# Nanobody design against a Halobacteriovorax DOMON-like protein

The target was a DOMON-like domain-containing protein from an unclassified Halobacteriovorax.

Target sequence: MTYSLIPFKRNETSLEVLASASIKTDLIELKYELSGPLESIMIPDEVSRDRKIGLWESTCFEFFLLDKNSSSYYEFNFSPSGMWNCFFFKKSGNELSESPCQISKFEVDKGANYFELVIHIDLNSLNQEFQNIDEFLVNLTAVLEKEKLSYWALSHGLEKPNFHDFKTYVEIKKVR

Starting nanobody, numbered sequentially rather than by an antibody scheme: EVQLVESGGGLVQAGGSLRLSCVASGIDDDLDRAAWYRQPPGNERDWVATILMGYTLLADSVKGRFTVSRDNAKNTLYLQMNSLEPEDTATYYCWDFFASIWGQGTLVTVSS

A model of the two together, with the target as the first chain:
Amino acid sequence: MTYSLIPFKRNETSLEVLASASIKTDLIELKYELSGPLESIMIPDEVSRDRKIGLWESTCFEFFLLDKNSSSYYEFNFSPSGMWNCFFFKKSGNELSESPCQISKFEVDKGANYFELVIHIDLNSLNQEFQNIDEFLVNLTAVLEKEKLSYWALSHGLEKPNFHDFKTYVEIKKVR
Amino acid sequence: EVQLVESGGGLVQAGGSLRLSCVASGIDDDLDRAAWYRQPPGNERDWVATILMGYTLLADSVKGRFTVSRDNAKNTLYLQMNSLEPEDTATYYCWDFFASIWGQGTLVTVSS
Repeated sequence: MTYSLIPFKRNETSLEVLASASIKTDLIELKYELSGPLESIMIPDEVSRDRKIGLWESTCFEFFLLDKNSSSYYEFNFSPSGMWNCFFFKKSGNELSESPCQISKFEVDKGANYFELVIHIDLNSLNQEFQNIDEFLVNLTAVLEKEKLSYWALSHGLEKPNFHDFKTYVEIKKVR
Repeated sequence: EVQLVESGGGLVQAGGSLRLSCVASGIDDDLDRAAWYRQPPGNERDWVATILMGYTLLADSVKGRFTVSRDNAKNTLYLQMNSLEPEDTATYYCWDFFASIWGQGTLVTVSS
């Protein structure tokens, strides 16, 4: 399913931001696409596949994966530089940690008027309780850096951008 | 005008403690998504700690010694630094994710 992401402040722009997610038995497939005038957007060149904290300070694509029953969730950060991270927010005890995670595909393709990022996440590398869920609540988001950061998501609340607001998440059923 | 003001820096002997504050003004935001960074002399800015919706995450280099917290009523972010080492010498900055702004910084010097 492909979604058109919405900027929090609806400024006039010709930039289109698309994101898609598919959850299969063993695999989560993500794709993010930018179309339009990219010259003003900071898109860093590839550097490494290292994990890094703080990627949200610049252009960063994000995926949130929520277990409705426990209210525990993952946040994934993907930089065009190839750096990434995976955080687990455990509702019990309000715990946050960098989580084990295997990324089996991380591909960047870009030109003057387009950017594409394809990510495959090994679902079996996540916590065991997430491997047995058939329906997830998800969010697909982007932070885009021009002069300041702009916040793009499936939807937004009224007062401020908040990618952790579960009311903005959508259901995705695992495809067998 | 949106501003972040850090305070509480100073000179301290190794093994000592300091508490840094970051006060936000002019922001329609309660610092629920904010971070502490530091820039050692002659080096790049390094991430220290993050607070996200009441969750906290600390860099490995400061785990067990530093604590981050927030006072919602005062719109203030804190960094409690204990067991300070000379390697902690840096200018410490507050970052607000929503407003995408930095504070001016506060200098911490840890002497041996």

Every structure and binding effect here is a model's prediction, and none was measured.

Trial 1. R33K+A99V left computed binding essentially unchanged. The starting nanobody had no reliable placement on the target. In the variant, CDR1 Lys33 only grazed target His164 and CDR3 Val99 found no lasting partner, so the start remained the baseline.

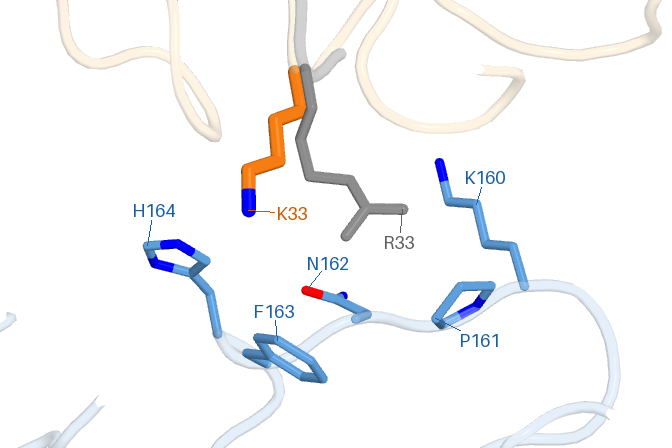
R33K near target Lys160 to His164, with the old side chain gray, the new one orange and target residues blue. The close-ups each come from a single predicted structure, whose polar contacts are dashed; some don't hold up in repeat predictions, and the text doesn't count them.

Trial 2. With R33Y+F98Y, computed binding rose sharply. Binder Tyr33 lay against target Trp56, while Tyr98 rested along target Lys160, Pro161 and Asn162 and hydrogen-bonded to the asparagine. Tyrosine offers both a flat ring and a polar group, which plausibly suited this partly polar loop. The swaps could not be credited separately, and both entered the baseline.

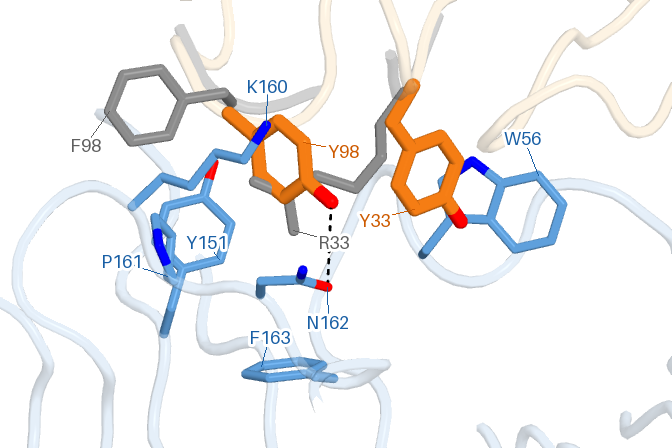
F98Y+R33Y with target Trp56, Tyr151 and Lys160 to Phe163.

Trial 3. D32E+L52V+G54E+S100G sent computed binding far higher. In CDR2, Gly54 had merely brushed target Asn94; Glu54 leaned on it and formed a salt bridge with target Lys91, a plausible source of gain. Glu32 preserved the bridge to target Lys160, Val52 stayed against target Phe89 and His164, and Gly100 gave up the serine's hydrogen bond to the target Leu149 backbone. Binder Tyr33 also shifted from Trp56 to Asn162 and His164. All four swaps were carried into the baseline.

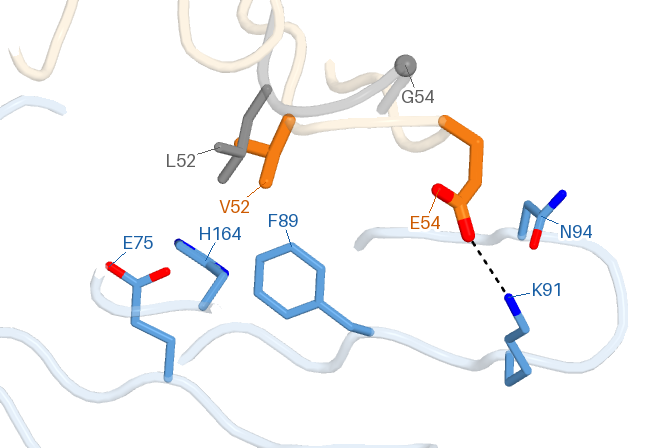
L52V+G54E with target Phe89, Lys91, Asn94 and His164.

Trial 4. Computed binding fell steeply with Y33R+Y55F+L57S+W95Y, and the model could no longer place the nanobody. In the baseline, CDR2 Tyr55 and Leu57 together covered target Phe87, Phe89 and Leu96, while CDR3 Trp95 met target Trp56 and Glu57. Serine probably covered that hydrophobic patch poorly, though Tyr33's hydrogen bond to Asn162 was also at stake. The baseline was kept.

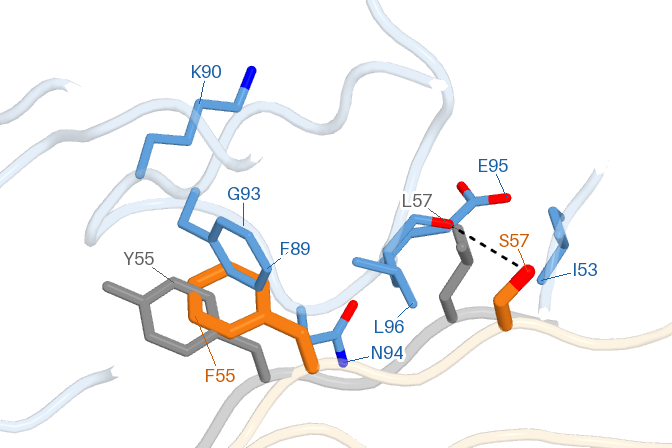
Y55F+L57S with target Phe89 and Asn94 to Leu96.

Trial 5. M53G+E54R+L57F+L58Y drove computed binding far down, leaving no dependable pose. These CDR2 swaps removed the methionine that touched target His164, reversed the charge paired with target Lys91 and enlarged the residue on Phe87 and Leu96. Any of these could have hurt; binder Leu58 had no steady contact to lose.

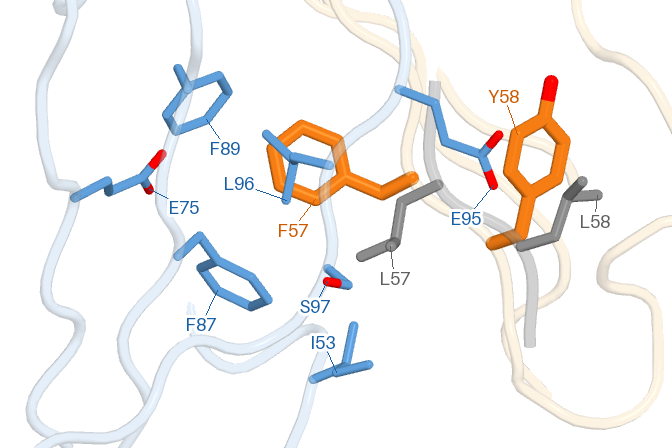
L57F+L58Y with target Phe87, Phe89 and Leu96.

Trial 6. Y55M+G100V lowered computed binding greatly. Binder Met55 still reached target Phe89, Asn94 and Leu96, exchanging Glu95 for Lys91, and Val100 pressed on target Leu149 and Tyr151, which glycine had only skimmed. However, binder Trp95 and Trp102 both lost target Glu57. The extra bulk at 100 may have displaced that side of the interface, or flexible methionine may have been a poor substitute for the ring.

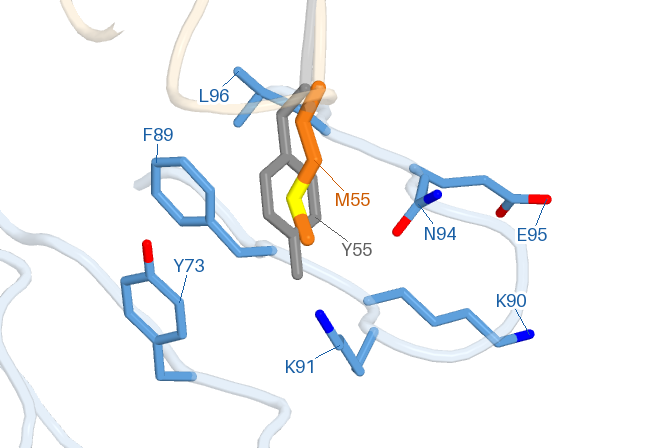
Y55M with target Phe89, Lys91 and Asn94 to Leu96.

Trial 7. A large drop in computed binding followed E32F+L57F. Binder Phe32 forfeited the salt bridge to target Lys160 and scarcely reached Asn162, and neighboring Tyr33 lost its hold on that asparagine. Phe57 added target Phe89 to the leucine's contacts with Phe87 and Leu96. The broader hydrophobic contact apparently did not compensate for the polar losses in CDR1.

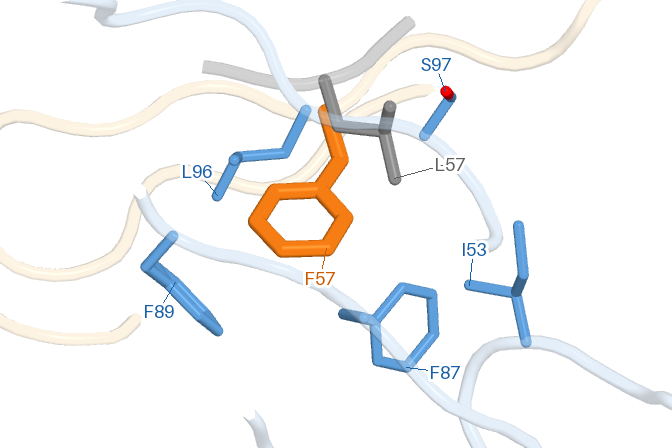
L57F with target Phe87, Phe89 and Leu96.

Trial 8. E54K+Y98F took computed binding down. Binder Lys54 still touched target Asn94, but faced Lys91 with a like charge. Tyr98 in the baseline spanned target Tyr151, Pro161, Asn162 and Phe163, hydrogen-bonding to the Phe163 backbone; Phe98 lacked that bond and touched only Lys160 to Asn162. Both the charge reversal and the missing hydroxyl were reasonable suspects.

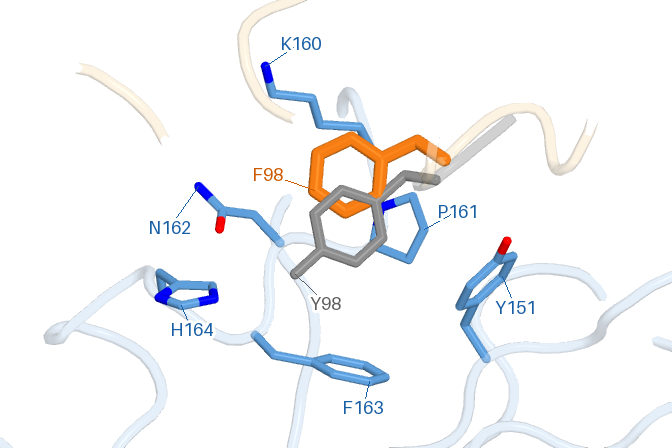
Y98F with target Tyr151 and Lys160 to His164.

Trial 9. Under D29F+E32F+E54R+L57F, computed binding dropped a long way and the pose became uncertain. Binder Asp29 had no regular partner, but Glu32 and Glu54 had paired with target Lys160 and Lys91. Removing both acids seemed the likeliest cause, although Phe57 was again present and could not be cleared.

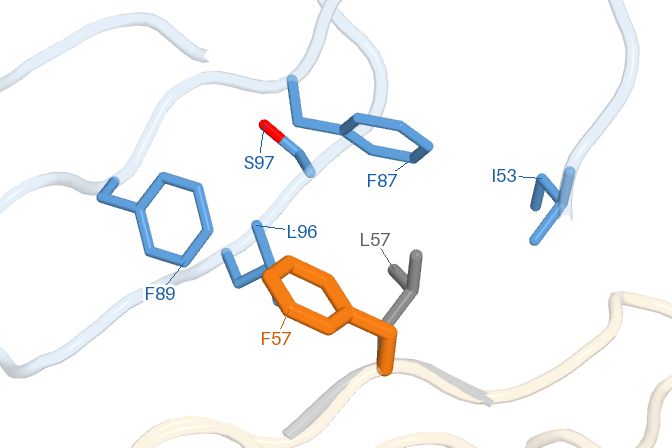
L57F overlaid on the baseline pose, with target Phe87, Phe89 and Leu96.

Trial 10. E54L+Y55Q+W95Y+G100N cut computed binding heavily. No trustworthy placement emerged, so only the old contacts offered clues. Leucine could not pair with target Lys91, glutamine lacked the ring that had met Phe89 and Leu96, and tyrosine offered less surface to Trp56 and Glu57. Asn100 also added a side chain beside target Leu149.

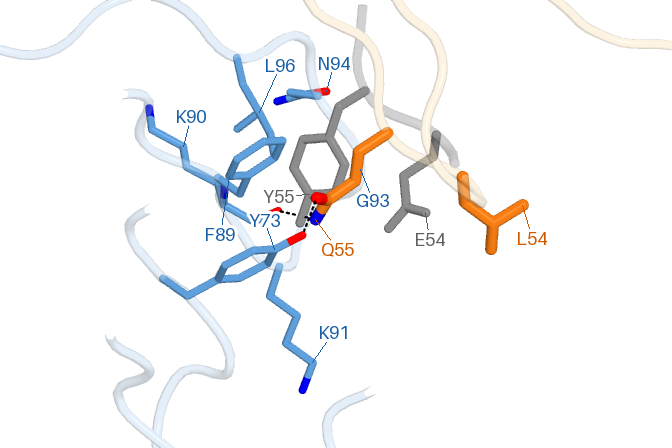
Y55Q+E54L with target Phe89, Lys91, Asn94 and Leu96.

Trial 11. Computed binding went down substantially with Y33R+Y55D. Binder Arg33 traded the tyrosine's Asn162 contacts for a salt bridge to target Glu75, a hydrogen bond to His164 and contact with Trp56. Asp55 bonded to the target Asn94 backbone and touched Leu96, but left Phe89. The new polar bonds probably could not repay the loss of two rings and the cost of a charge beside hydrophobic surface.

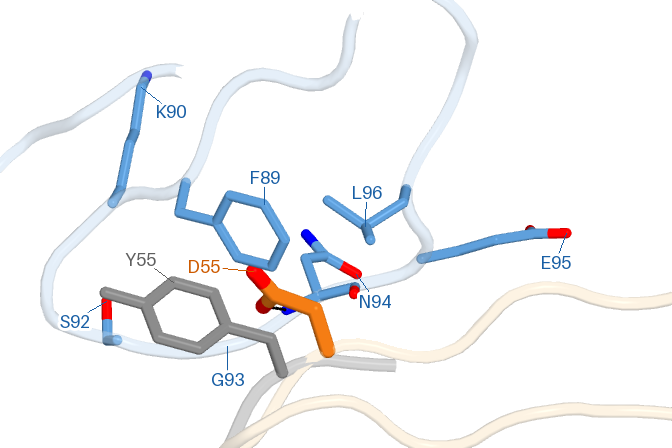
Y55D with target Phe89 and Asn94 to Leu96.

Trial 12. Y33R+Y55R+L57G+Y98E brought a steep decline in computed binding, with no settled pose. Three interface tyrosines became charged residues, and binder Leu57 lost its side chain. This presumably stripped the cover from both the target's Phe87, Phe89 and Leu96 patch and its loop around Asn162.

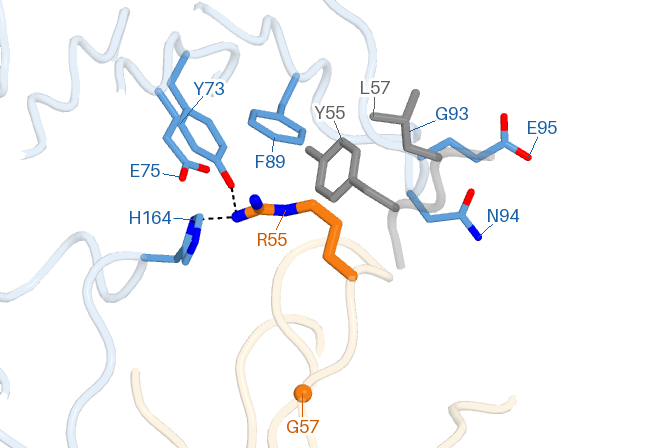
Y55R+L57G with target Tyr73, Phe89, Asn94 and Glu95.

Trial 13. For D28S+E54G+Y55F+F97I, computed binding was much lower. Binder Ser28 removed a like-charge encounter with target Glu159, and Phe55 retained the tyrosine's partners. However, Gly54 lost the Lys91 bridge, making just a backbone hydrogen bond to target Asn94. In CDR3, Ile97 kept the backbone bond to target Tyr151 but no longer met Trp56. Those losses seemed to outweigh any relief at 28.

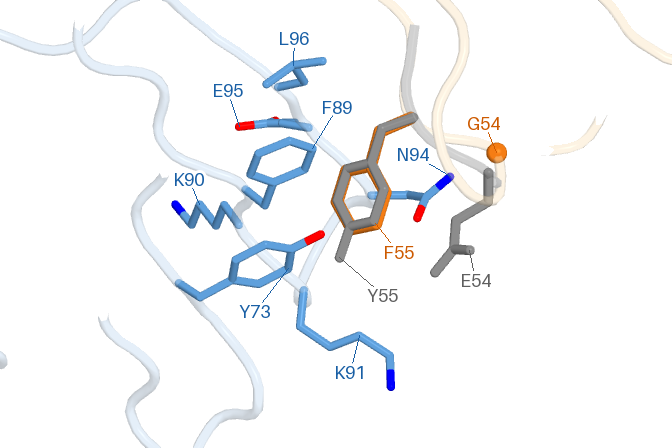
Y55F+E54G with target Phe89, Lys91 and Asn94 to Leu96.

Trial 14. Y55S+F97V reduced computed binding. Binder Ser55 hydrogen-bonded to the target Asn94 backbone and touched Leu96, but let go of Phe89 and Glu95. Val97 preserved the backbone bond to target Tyr151 while losing Trp56. Less aromatic contact fitted the decline, but the contacts did not explain why it was milder than with Met55 in trial 6.

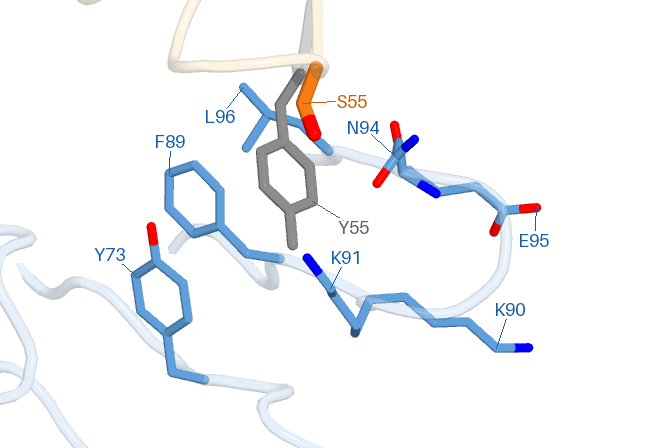
Y55S with target Phe89 and Asn94 to Leu96.

Trial 15. D28T+V52T pushed computed binding far down, and the nanobody lost its defined placement. Binder Asp28 had sat near the similarly charged target Glu159, so its contacts gave no reason for the fall. Threonine matches valine in shape, but at 52 it may have put a poorly satisfied hydroxyl against target Phe89 and His164.

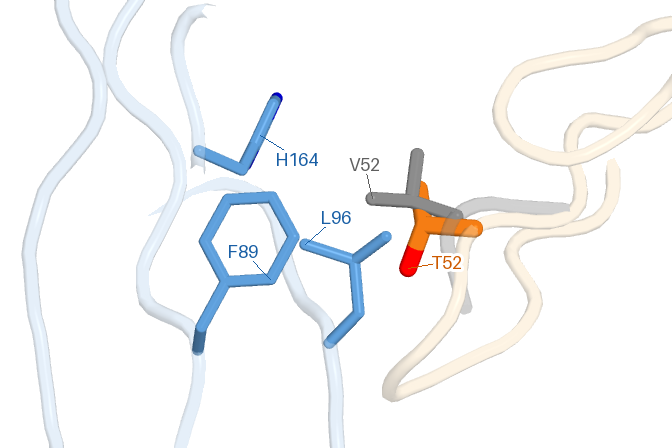
V52T overlaid on the baseline pose, with target Phe89, Leu96 and His164.

Trial 16. Y55W+F97N+Y98L+G100D left computed binding far below the baseline. Binder Trp55 kept most of the tyrosine's partners and bonded to the target Lys90 backbone, while Asp100 contacted target Lys148 and Leu149. Asn97 gained a bond to target Tyr151 but lost Trp56, and Leu98 touched only Lys160. Giving up both CDR3 rings was the most plausible cause.

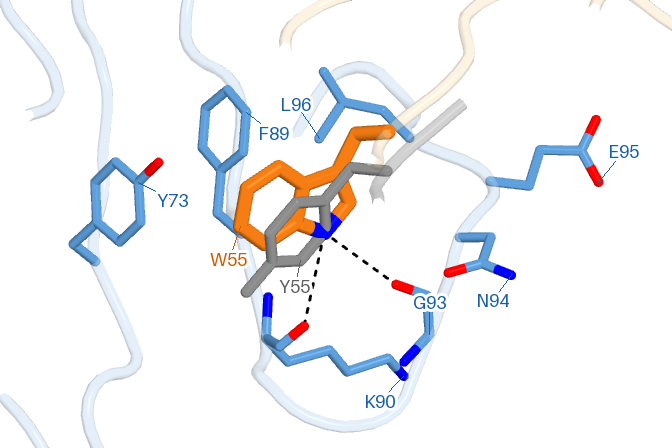
Y55W with target Phe89, Lys90, Asn94 and Leu96.

The best design overall came from trial 3 and carried D32E+R33Y+L52V+G54E+F98Y+S100G. Its modelled interface was confident, and its computed binding far exceeded the start's.

Final sequence: EVQLVESGGGLVQAGGSLRLSCVASGIDDDLEYAAWYRQPPGNERDWVATIVMEYTLLADSVKGRFTVSRDNAKNTLYLQMNSLEPEDTATYYCWDFYAGIWGQGTLVTVSS

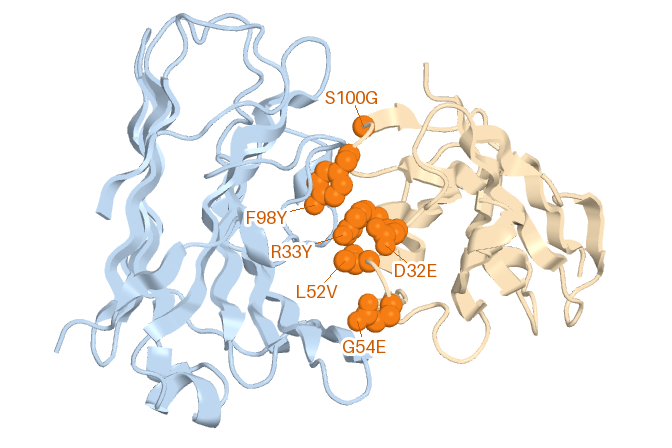
The final complex, with the target pale blue, the binder pale orange and side chains differing from the start as orange spheres.

No swap was tested alone, so what this target wants is inferred from combinations. The predictions favored binder glutamates at 32 and 54, facing target Lys160 and Lys91, and tyrosines at 33 and 98, providing rings and hydrogen bonds along the Pro161 to His164 loop. In CDR2 they favored Val52, Tyr55 and Leu57 over the target's hydrophobic Phe87, Phe89 and Leu96, with Met53 against His164.

Around target Trp56 and Glu57, the preferred design kept aromatic Trp95 and Phe97, with a small glycine at 100. Framework residues, never varied, completed this side: Tyr37 and Trp102 met Glu57, and Trp47 met Ile53.

The predictions argued against a positive charge at binder position 54, loss of either salt bridge, polar replacements at 52, 55 or 57, and removal of the rings at 33, 97 or 98. Extra hydrogen bonds or bulk did not rescue computed binding in variants that gave up these features.